The target is a plasmid stabilization protein from Myxococcota.

Target sequence: MRVVVLDEADAELTAAADWYEQEREGLGDDLLAETDRVLNAIASSPTTWPLVPGSKVVRRFLFTRFPYVAYFVIRDEHALVLAFGHTSRRPGYWRNRLK

Starting nanobody, numbered sequentially rather than by an antibody scheme: QVQLVETGGGLVQPGGSLRLSCTASGFTFSDYNMRWVRQAPGKGLEWLSGINSGGSATTYADSVKGRFTISRDNAKNTLYLQMNSLQPDDTAVYFCAAYPSYSVWTPGGSNLKHYWGQGTQVTVSS

Folding the sequences together gives this model.
Amino acid sequence: MRVVVLDEADAELTAAADWYEQEREGLGDDLLAETDRVLNAIASSPTTWPLVPGSKVVRRFLFTRFPYVAYFVIRDEHALVLAFGHTSRRPGYWRNRLK
Amino acid sequence: QVQLVETGGGLVQPGGSLRLSCTASGFTFSDYNMRWVRQAPGKGLEWLSGINSGGSATTYADSVKGRFTISRDNAKNTLYLQMNSLQPDDTAVYFCAAYPSYSVWTPGGSNLKHYWGQGTQVTVSS
């Protein structure tokens, strides 16, 4: 399945990668590498990942090495990634990205 | 071939200013997030600043926040770093780097291609 990442989600990921790179050389690139694995997993099996509690449509994919979550929905022809959020962020802060 | 070429380095007195440029060729510049990184003599790489592909979001390391300003001109395929209030500690080789925006991500991992410039020397001394 095709994957589309919203600009707001890309901006969050970019800021996170920049922050980790400031903490240690190469750590931001490690985040981006895990992001590629996450997006490939969503593309391969989009419906196998858990729904966000209280949502009928938004799914979540937890990162393994970083405290981040990919939030996405399934559309007719693609998975739409709404957000890459730090686990400490307010639940559902991305809801207005659904339209 | 892909190139990132930094210019604008040189010798400057403490308290002075420089503007670095990074001109890109061989790839679609507007599909790439950009960063500035420096390496002081005998030290590792230090990330300084980042800017997203559209130019709407910028980030700064605490060590340069308020003194350095990142910007880009996608029509000219050029990234900039305005450096003010330079101190001897800012003496380093300055690199620009590019990595793909995830808004253009495709399966297969090719989105991890990163490009680096060759660097430009900045020396801050009396």
């Amino acid at each position: 399945m095709r994957v589309v990442v919203l600009d707001e989600a890309d901006a969050e990921l970019t800021a996170a990668a920049d922050w980790y790179e400031q903490e240690r050389e190469g750590l931001g690139d490690d985040l981006l590498a895990e992001t590629d694995r996450v997006l490939n997993a969503i593309a391969s099996s989009p419906t196998t990942w858990p729904l966000v509690p209280g949502s009928k449509v938004v799914r979540r994919f937890l990162f393994t090495r970083f405290p981040y979550v990919a939030y996405f929905v399934i559309r007719d022809e693609h998975a739409l990634v709404l957000a890459f959020g730090h686990t400490s962020r307010r639940p559902g802060y991305w809801r207005n990205r659904l339209k | 071939q892909v190139q990132l070429v930094e210019t604008g380095g040189g010798l400057v007195q403490p308290g002075g200013s420089l503007r670095l440029s990074c001109t890109a060729s061989g790839f679609t510049f507007s599909d790439y997030n950009m960063r500035w990184v420096r390496q002081a003599p005998g030290k590792g790489l230090e990330w300084l600043s980042g800017i997203n592909s559209g130019g709407s979001a910028t980030t700064y390391a605490d060590s340069v926040k308020g003194r350095f300003t990142i910007s880009r001109d996608n029509a000219k395929n050029t990234l900039y770093l305005q450096m003010n209030s330079l101190q001897p500690d800012d003496t380093a080789v300055y690199f620009c780097a590019a990595y793909p925006s995830y808004s253009v991500w495709t399966p297969g991992g090719s989105n991890l291609k990163h490009y680096w410039g060759q660097g430009t020397q900045v020396t801050v001394s009396s």

All structures and binding effects here are computer predictions, not measurements.

Round 1 is W105F in CDR3, and predicted binding is about unchanged. The binder's Trp105 lies against target Val3, Leu39 and Asn40 and hydrogen bonds to Asp36. Phenylalanine keeps the packing but cannot make that bond, while the backbone of binder Gly108 picks up one to Asn40. A plain aromatic ring seems to be enough here. The starting design stays in place.

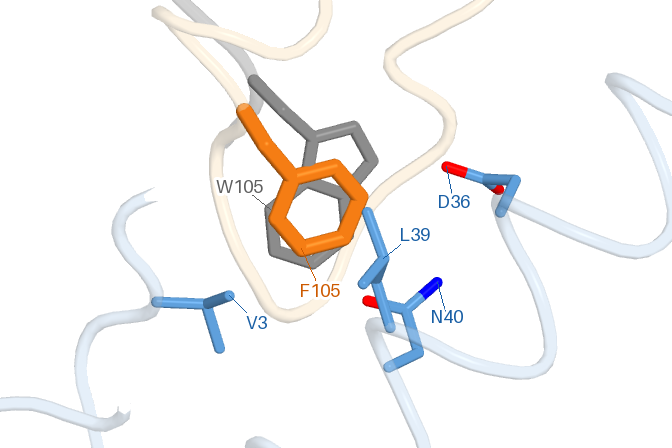
W105F with target Val3, Asp36, Leu39 and Asn40, showing the old side chain in gray, the new in orange and target residues in blue. Throughout, dashed lines are the polar contacts of just the one model drawn; only those that persist from model to model count as bonds in the text.

Round 2, W105D, underperforms the starting design in silico. The variant cannot be placed reliably, so there are no new contacts to read. Aspartate probably suits neither the nonpolar Val3 and Leu39 of the target nor the negative charge of its Asp36.

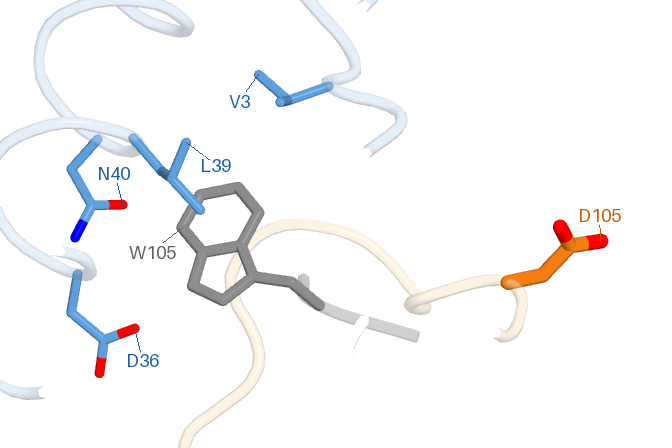
W105D laid onto the earlier design's pose, with target Val3, Asp36, Leu39 and Asn40.

Round 3 combines Y99R+W105F+L112S, all in CDR3, and is predicted to boost binding. Arg99 keeps the tyrosine's contact with target Leu32 but gives up Thr14 and Asp18. Phe105 still covers target Val3 and Leu39, and Ser112 only grazes Asp36, where leucine rested on Leu32, Ala33 and Asp36. Elsewhere, binder Arg35 moves its salt bridge from Asp29 to Asp18, and binder Asn33 gains a hydrogen bond to Asp10. Extra positive charge may suit this acidic surface, but no swap can be credited alone. All three carry forward.

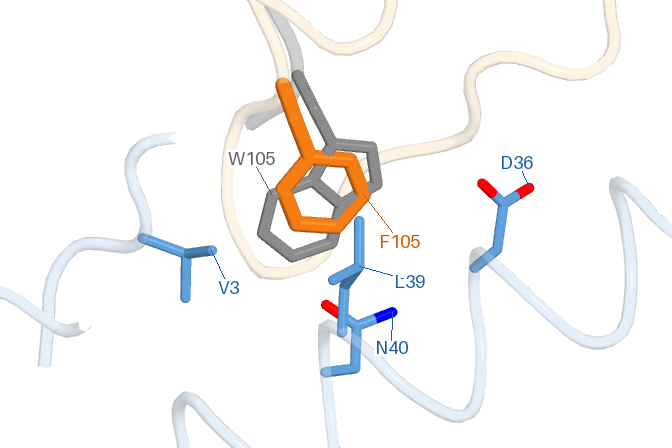
W105F, one of this round's swaps, with target Val3, Asp36, Leu39 and Asn40.

In round 4, N33P+N52W+R99H is predicted to bind far worse than the best design so far, and no dependable pose emerges. Beforehand, Asn33 in CDR1 hydrogen bonds to target Asp10 and Thr14, Asn52 in CDR2 has no consistent partner, and Arg99 touches target Leu32. Proline cannot donate those bonds, tryptophan adds bulk, and histidine largely removes a charge. Any of these could be responsible.

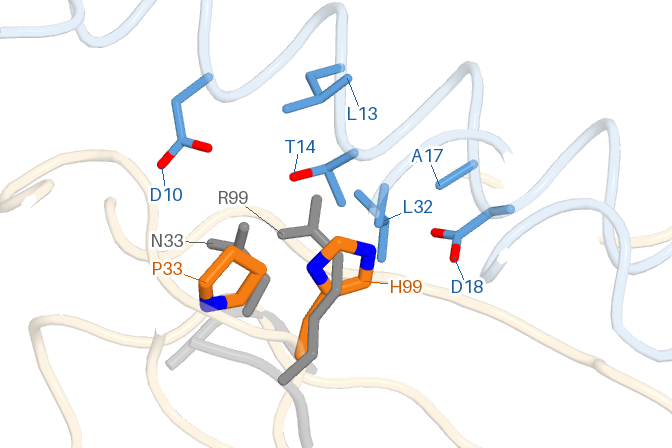
R99H and N33P near target Asp10, Leu13, Thr14, Ala17, Asp18 and Leu32.

Round 5, N33S+S103I+H114K, comes out about level in silico and is not kept. Ser33 loses the hydrogen bonds to target Asp10 and Thr14. In CDR3, Ile103 trades serine's bond to target Asp7 for packing against Asp7 and Asp10, and Lys114 turns a hydrogen bond with target Asp29 into a salt bridge. Gains and losses may be cancelling.

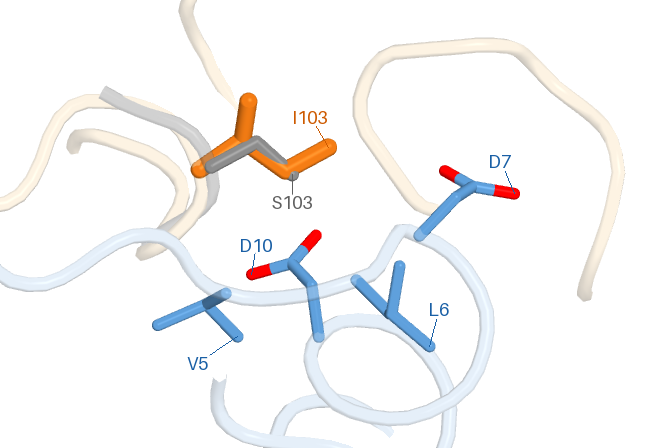
S103I beside target Val5, Leu6, Asp7 and Asp10.

Round 6 tries A57I+S103I+H114K, which outperforms the best design so far in silico and replaces it. In CDR2, Ala57 hardly reaches target Ala11, whereas isoleucine sits against both Ala11 and Asp7. Ile103 rests on target Asp10, and Lys114 forms salt bridges with target Glu21 and Asp29. Two swaps are shared with round 5, so the difference could come from adding Ile57, keeping Asn33, or both.

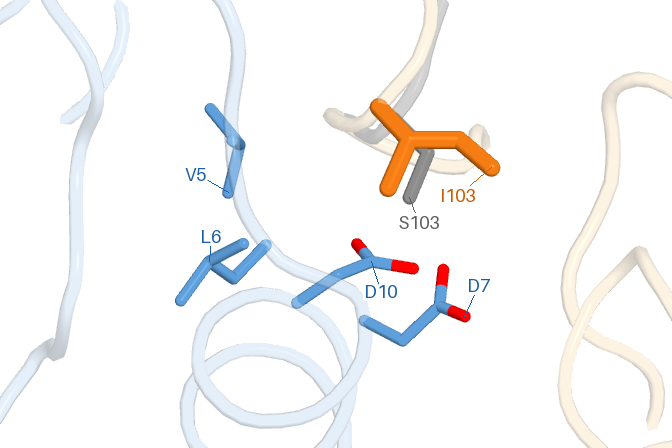
This round's S103I, with target Val5, Leu6, Asp7 and Asp10.

Round 7 is Y102F, which is predicted to diminish binding. Tyr102 in CDR3 nestles among target Val5, Leu13, Leu32, Thr35, Asp36 and Leu39, and hydrogen bonds to Asp36 and the Leu32 backbone. Phenylalanine retains most of the packing but loses those bonds. The hydroxyl is the only chemical difference, which suggests that it usefully satisfies polar groups in a mostly nonpolar pocket. Tyrosine stays.

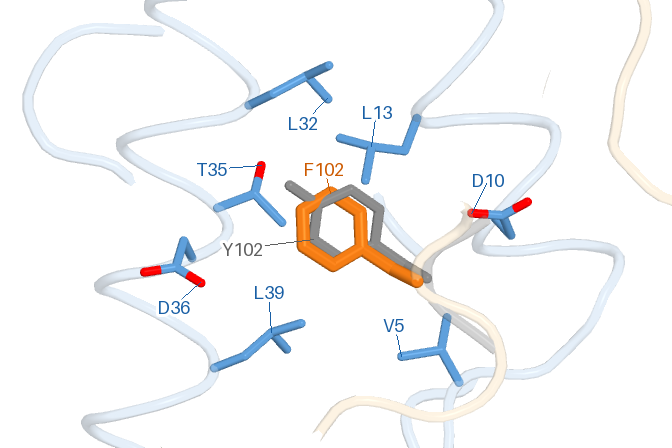
Y102F among target Val5, Asp10, Leu13, Leu32, Thr35, Asp36 and Leu39.

With F105H in round 8, the design underperforms by a wide margin in silico. Phe105 lies against target Asp36 and Leu39 at this stage. Histidine keeps Leu39 and adds hydrogen bonds to target Asn40 and, backbone to backbone, Val3, but binder Tyr102 loses its bond to Leu32. The new polar contacts apparently cannot replace a larger, more hydrophobic ring.

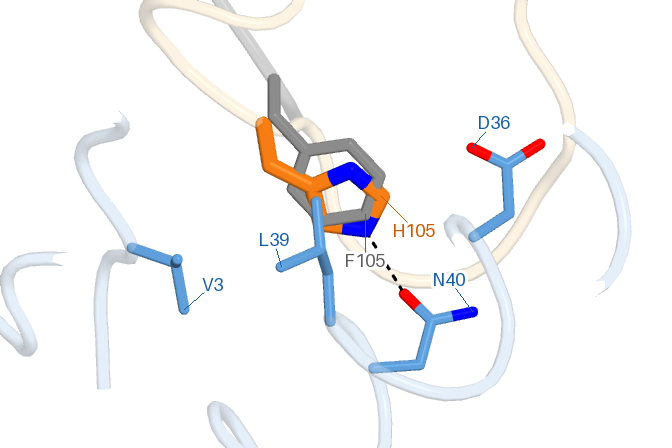
F105H with target Val3, Asp36, Leu39 and Asn40.

Round 9, N33K+S101R+P107L, is predicted to diminish binding sharply. In the best design so far, binder Asn33 and Ser101 both hydrogen bond to target Asp10, and Pro107 in CDR3 touches target Ala43. The variant has no trustworthy pose. Long side chains may not fit where short ones did, or the loop may need its proline. Either way, adding positive charge against an acidic target is no guarantee.

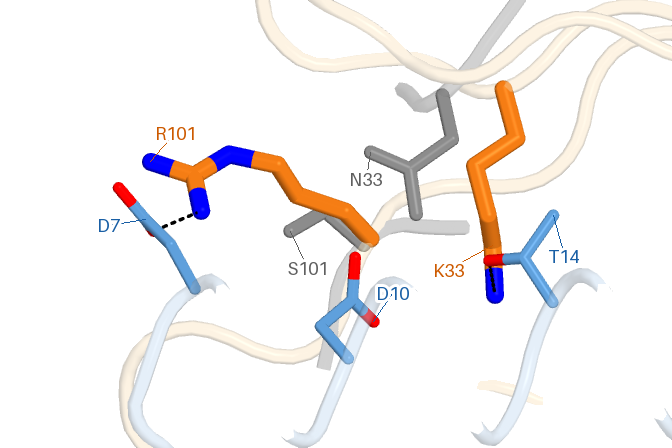
N33K and S101R near target Asp7, Asp10 and Thr14.

Round 10 makes the swap Y102T, and the variant is predicted to bind far worse. Threonine hydrogen bonds to target Asp10, but of the tyrosine's broad packing only Leu13 remains. Binder Ile103 and Phe105 gain backbone bonds to target Val5 and Val3, which seemingly do not make up for a mostly vacated pocket.

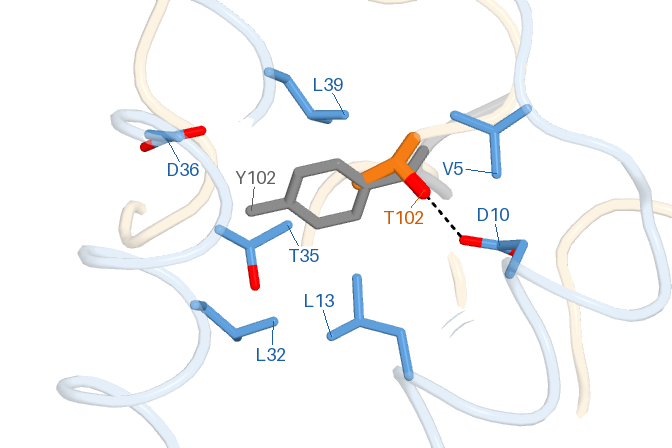
Y102T among target Val5, Asp10, Leu13, Leu32, Thr35, Asp36 and Leu39.

In round 11, N52H is predicted to bind better and joins the best design so far. Asn52 in CDR2 only brushes target Asp7, while histidine hydrogen bonds to Asp10 and lies against Asp10 and Ala11. Its ring likely supplies both a donor and a packing surface at a suitable reach. Other contacts shift too: binder Ser112 gains contacts with Leu32 and Asp36, and binder Arg99 loses a salt bridge to Asp18.

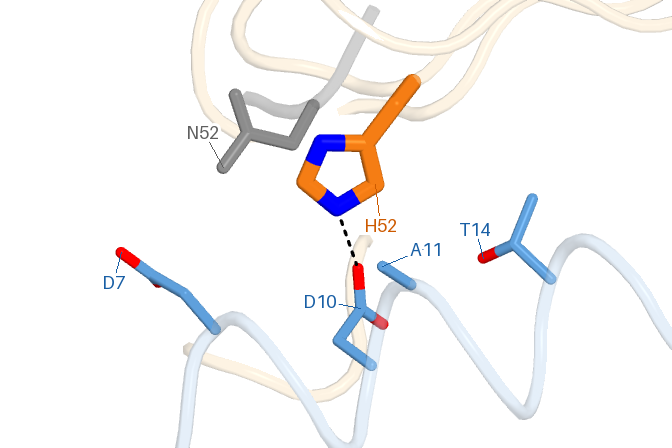
N52H with target Asp7, Asp10, Ala11 and Thr14.

Round 12, N33Y, makes no appreciable difference in silico. Asparagine's hydrogen bond to target Thr14 gives way to ring packing on Thr14 and a bond to Asp18. Meanwhile, binder Arg35 and Arg99 lose their salt bridges to Asp18 and Asp29. It looks like an even trade, and Asn33 is retained.

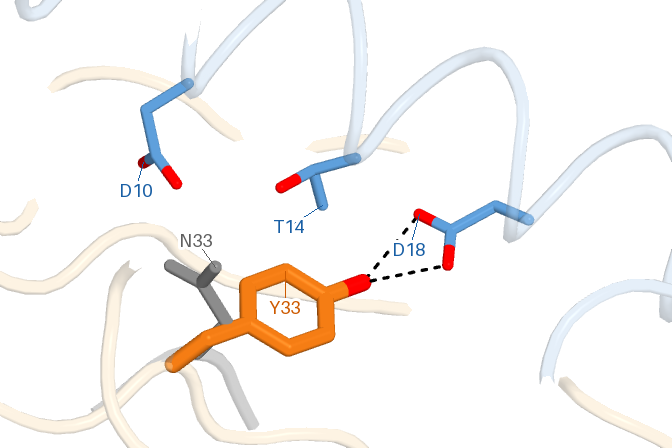
N33Y beside target Asp10, Thr14 and Asp18.

Round 13 brings R35H in CDR1, which is predicted to boost binding and is carried forward. Arg35 forms a salt bridge with target Asp18, while histidine makes only glancing contact there, and nothing is gained elsewhere. The contacts do not explain this result, but it shows that a modelled salt bridge is not always worth keeping.

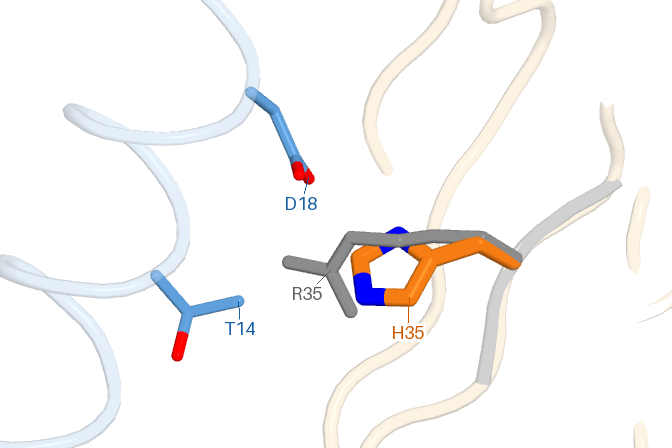
R35H with target Thr14 and Asp18.

G108L, in round 14, underperforms in silico. This CDR3 position hydrogen bonds to target Asn40 through its backbone with either residue, and the leucine side chain adds no contact. Binder Pro107 loses target Arg2, and binder Gly109 and Asn33 lose their bonds to Asn40 and Asp10. Glycine may allow a loop shape that leucine disturbs.

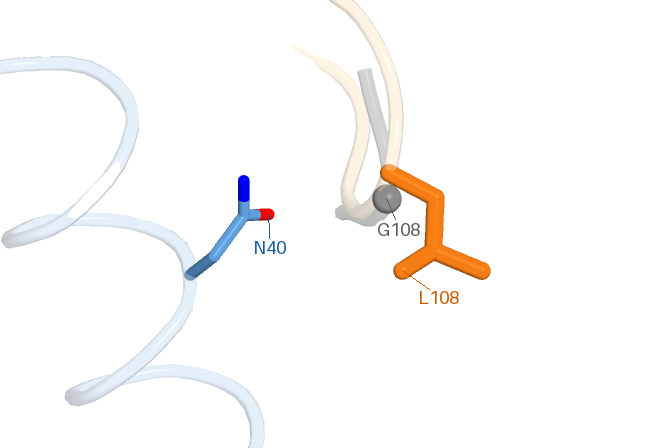
G108L next to target Asn40.

Round 15 is F105M, and predicted binding is much worse. Phenylalanine spans target Val3 and Leu39, whereas methionine reaches only Leu39, and binder Pro107 comes away from target Arg2 and Ala43. Hydrophobicity alone seems insufficient. Taken with the tryptophan, aspartate and histidine versions, this points to a need for a large, mostly nonpolar ring.

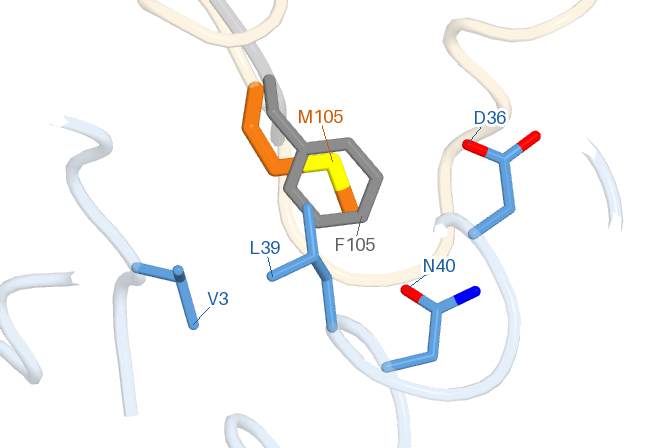
F105M with target Val3, Asp36, Leu39 and Asn40.

Round 16 puts T59I into CDR2 and is predicted to diminish binding greatly. Threonine both touches and hydrogen bonds to target Asp18, and isoleucine keeps only the touch. Binder Asn33, Leu45 and Asp62 also lose hydrogen bonds to target Asp10, Glu25 and Gln22, respectively. Covering a carboxylate without offering it a donor is plausibly costly, and the effect appears to spread to the framework.

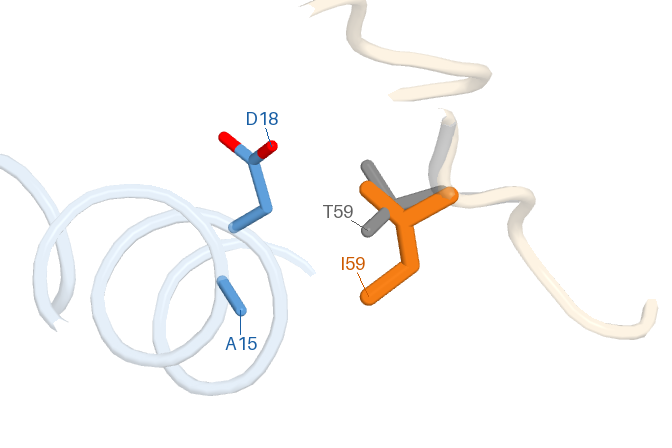
T59I beside target Ala15 and Asp18.

In round 17, H52N+I57G+Y102F heavily underperforms the best design so far in silico. Asn52 bonds to target Asp7 in place of histidine's contacts with Asp10 and Ala11, and Gly57 loses a faint contact with Ala11. Phe102 again lacks the bonds to target Leu32 and Asp36. Y102F was unfavorable alone and probably contributes, but the shares of the three swaps cannot be separated.

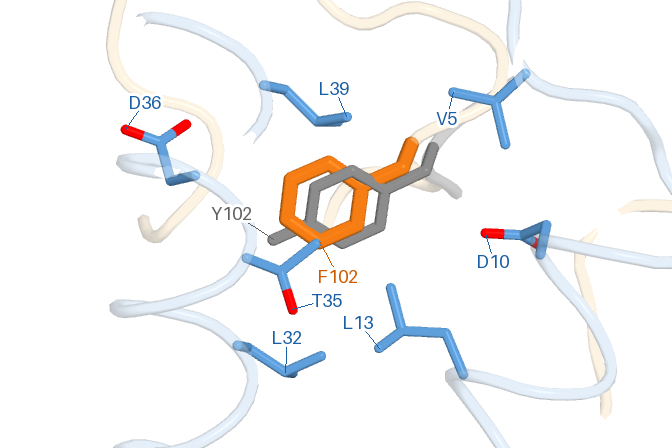
This round's Y102F, with target Val5, Asp10, Leu13, Leu32, Thr35, Asp36 and Leu39.

Round 18, H52N+I103V+G109S, is predicted to bind far worse. Asn52 finds no stable partner, and Ser109 in CDR3 loses glycine's backbone bond to target Asn40. Val103 still meets target Asp7 and adds Asp10. The binder's framework also loses contacts with Gln22 and Glu25. The losses make positions 52 and 109 the likelier causes, though this round isolates neither.

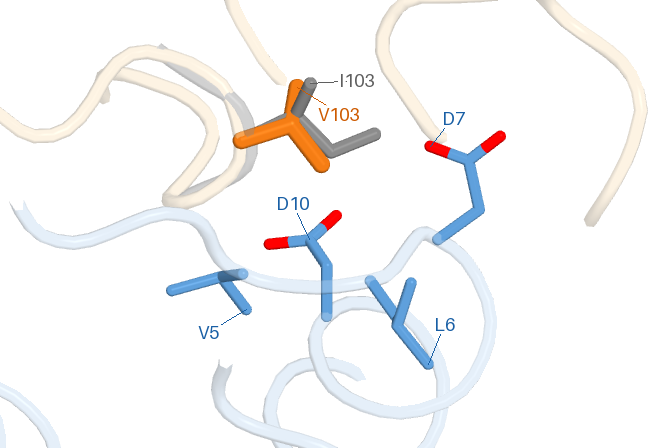
I103V near target Val5, Leu6, Asp7 and Asp10.

Round 19 combines R99W+Y102H+L112S and strongly underperforms in silico. Trp99 leans on target Glu21, giving up arginine's salt bridge to Asp29 and its contact with Leu32. His102 still bonds to target Asp36 but packs against only Leu13 and Leu39. Leu112 holds no lasting contact, where serine touched target Leu32 and bonded to Asp36. With all three CDR3 sites disrupted, no single swap can be blamed.

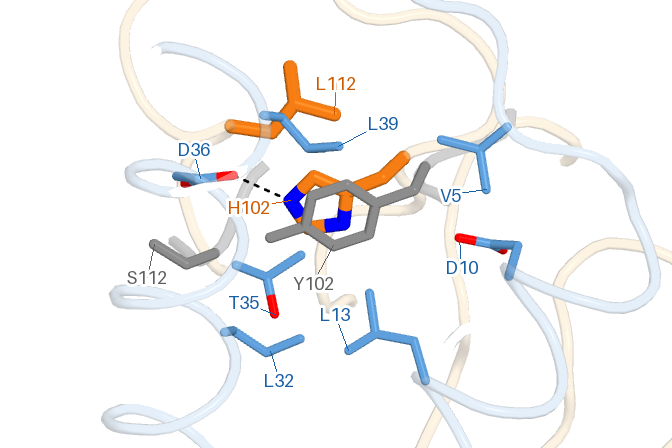
Y102H and S112L with target Val5, Asp10, Leu13, Leu32, Thr35, Asp36 and Leu39.

The best design overall is the one from round 13, carrying R35H+N52H+A57I+Y99R+S103I+W105F+L112S+H114K. It is predicted to bind far better than the starting nanobody, and its interface is modelled with confidence.

Final sequence: QVQLVETGGGLVQPGGSLRLSCTASGFTFSDYNMHWVRQAPGKGLEWLSGIHSGGSITTYADSVKGRFTISRDNAKNTLYLQMNSLQPDDTAVYFCAARPSYIVFTPGGSNSKKYWGQGTQVTVSS

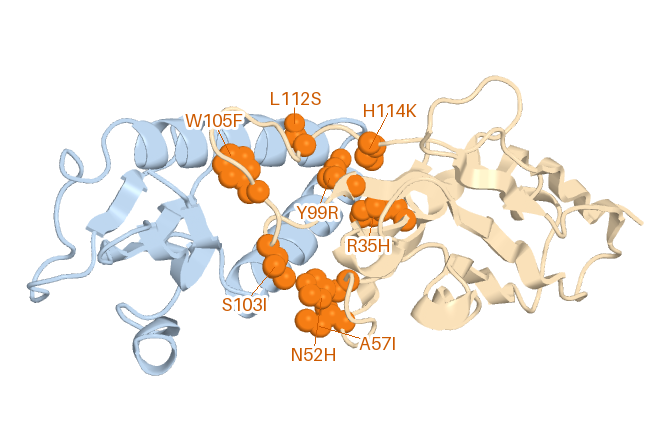
The whole final complex, with the target in pale blue, the binder in pale orange and side chains that differ from the start as orange spheres.

Against this target, the predictions favor two aromatic anchors in CDR3. Position 102 wants tyrosine, whose ring fills the pocket around target Val5, Leu13, Thr35 and Leu39 while its hydroxyl bonds to Asp36 and the Leu32 backbone. Position 105 wants phenylalanine or tryptophan over target Val3 and Leu39. In the loop that follows, the favored design has Pro107 against target Arg2 and Ala43, glycines at 108 and 109 offering their backbones to Asn40, and small polar residues at 110 to 112 around Asp36.

Along the target's acidic surface, the predictions favor well-placed hydrogen bond donors: binder His52 at Asp10, Thr59 at Asp18, and Asn33 at Asp10 and Thr14, although tyrosine is tolerated at 33. Histidine is preferred to arginine at 35. Binder Arg99 and Lys114 pair with target Asp29, and Ile57 and Ile103 sit near Ala11 and Asp7, but all four arrived in combinations, so their individual value is uncertain. Binder framework residues Leu45, Trp47, Ala61 and Asp62 extend the interface across target Asp18, Glu21, Gln22 and Glu25.

The predictions argue against shrinking Tyr102 or removing its hydroxyl, putting a small polar or flexible side chain at 105, adding bulk at 108, and making position 59 purely nonpolar. Be wary too of long cationic residues near target Asp10, where the favored design uses compact donors.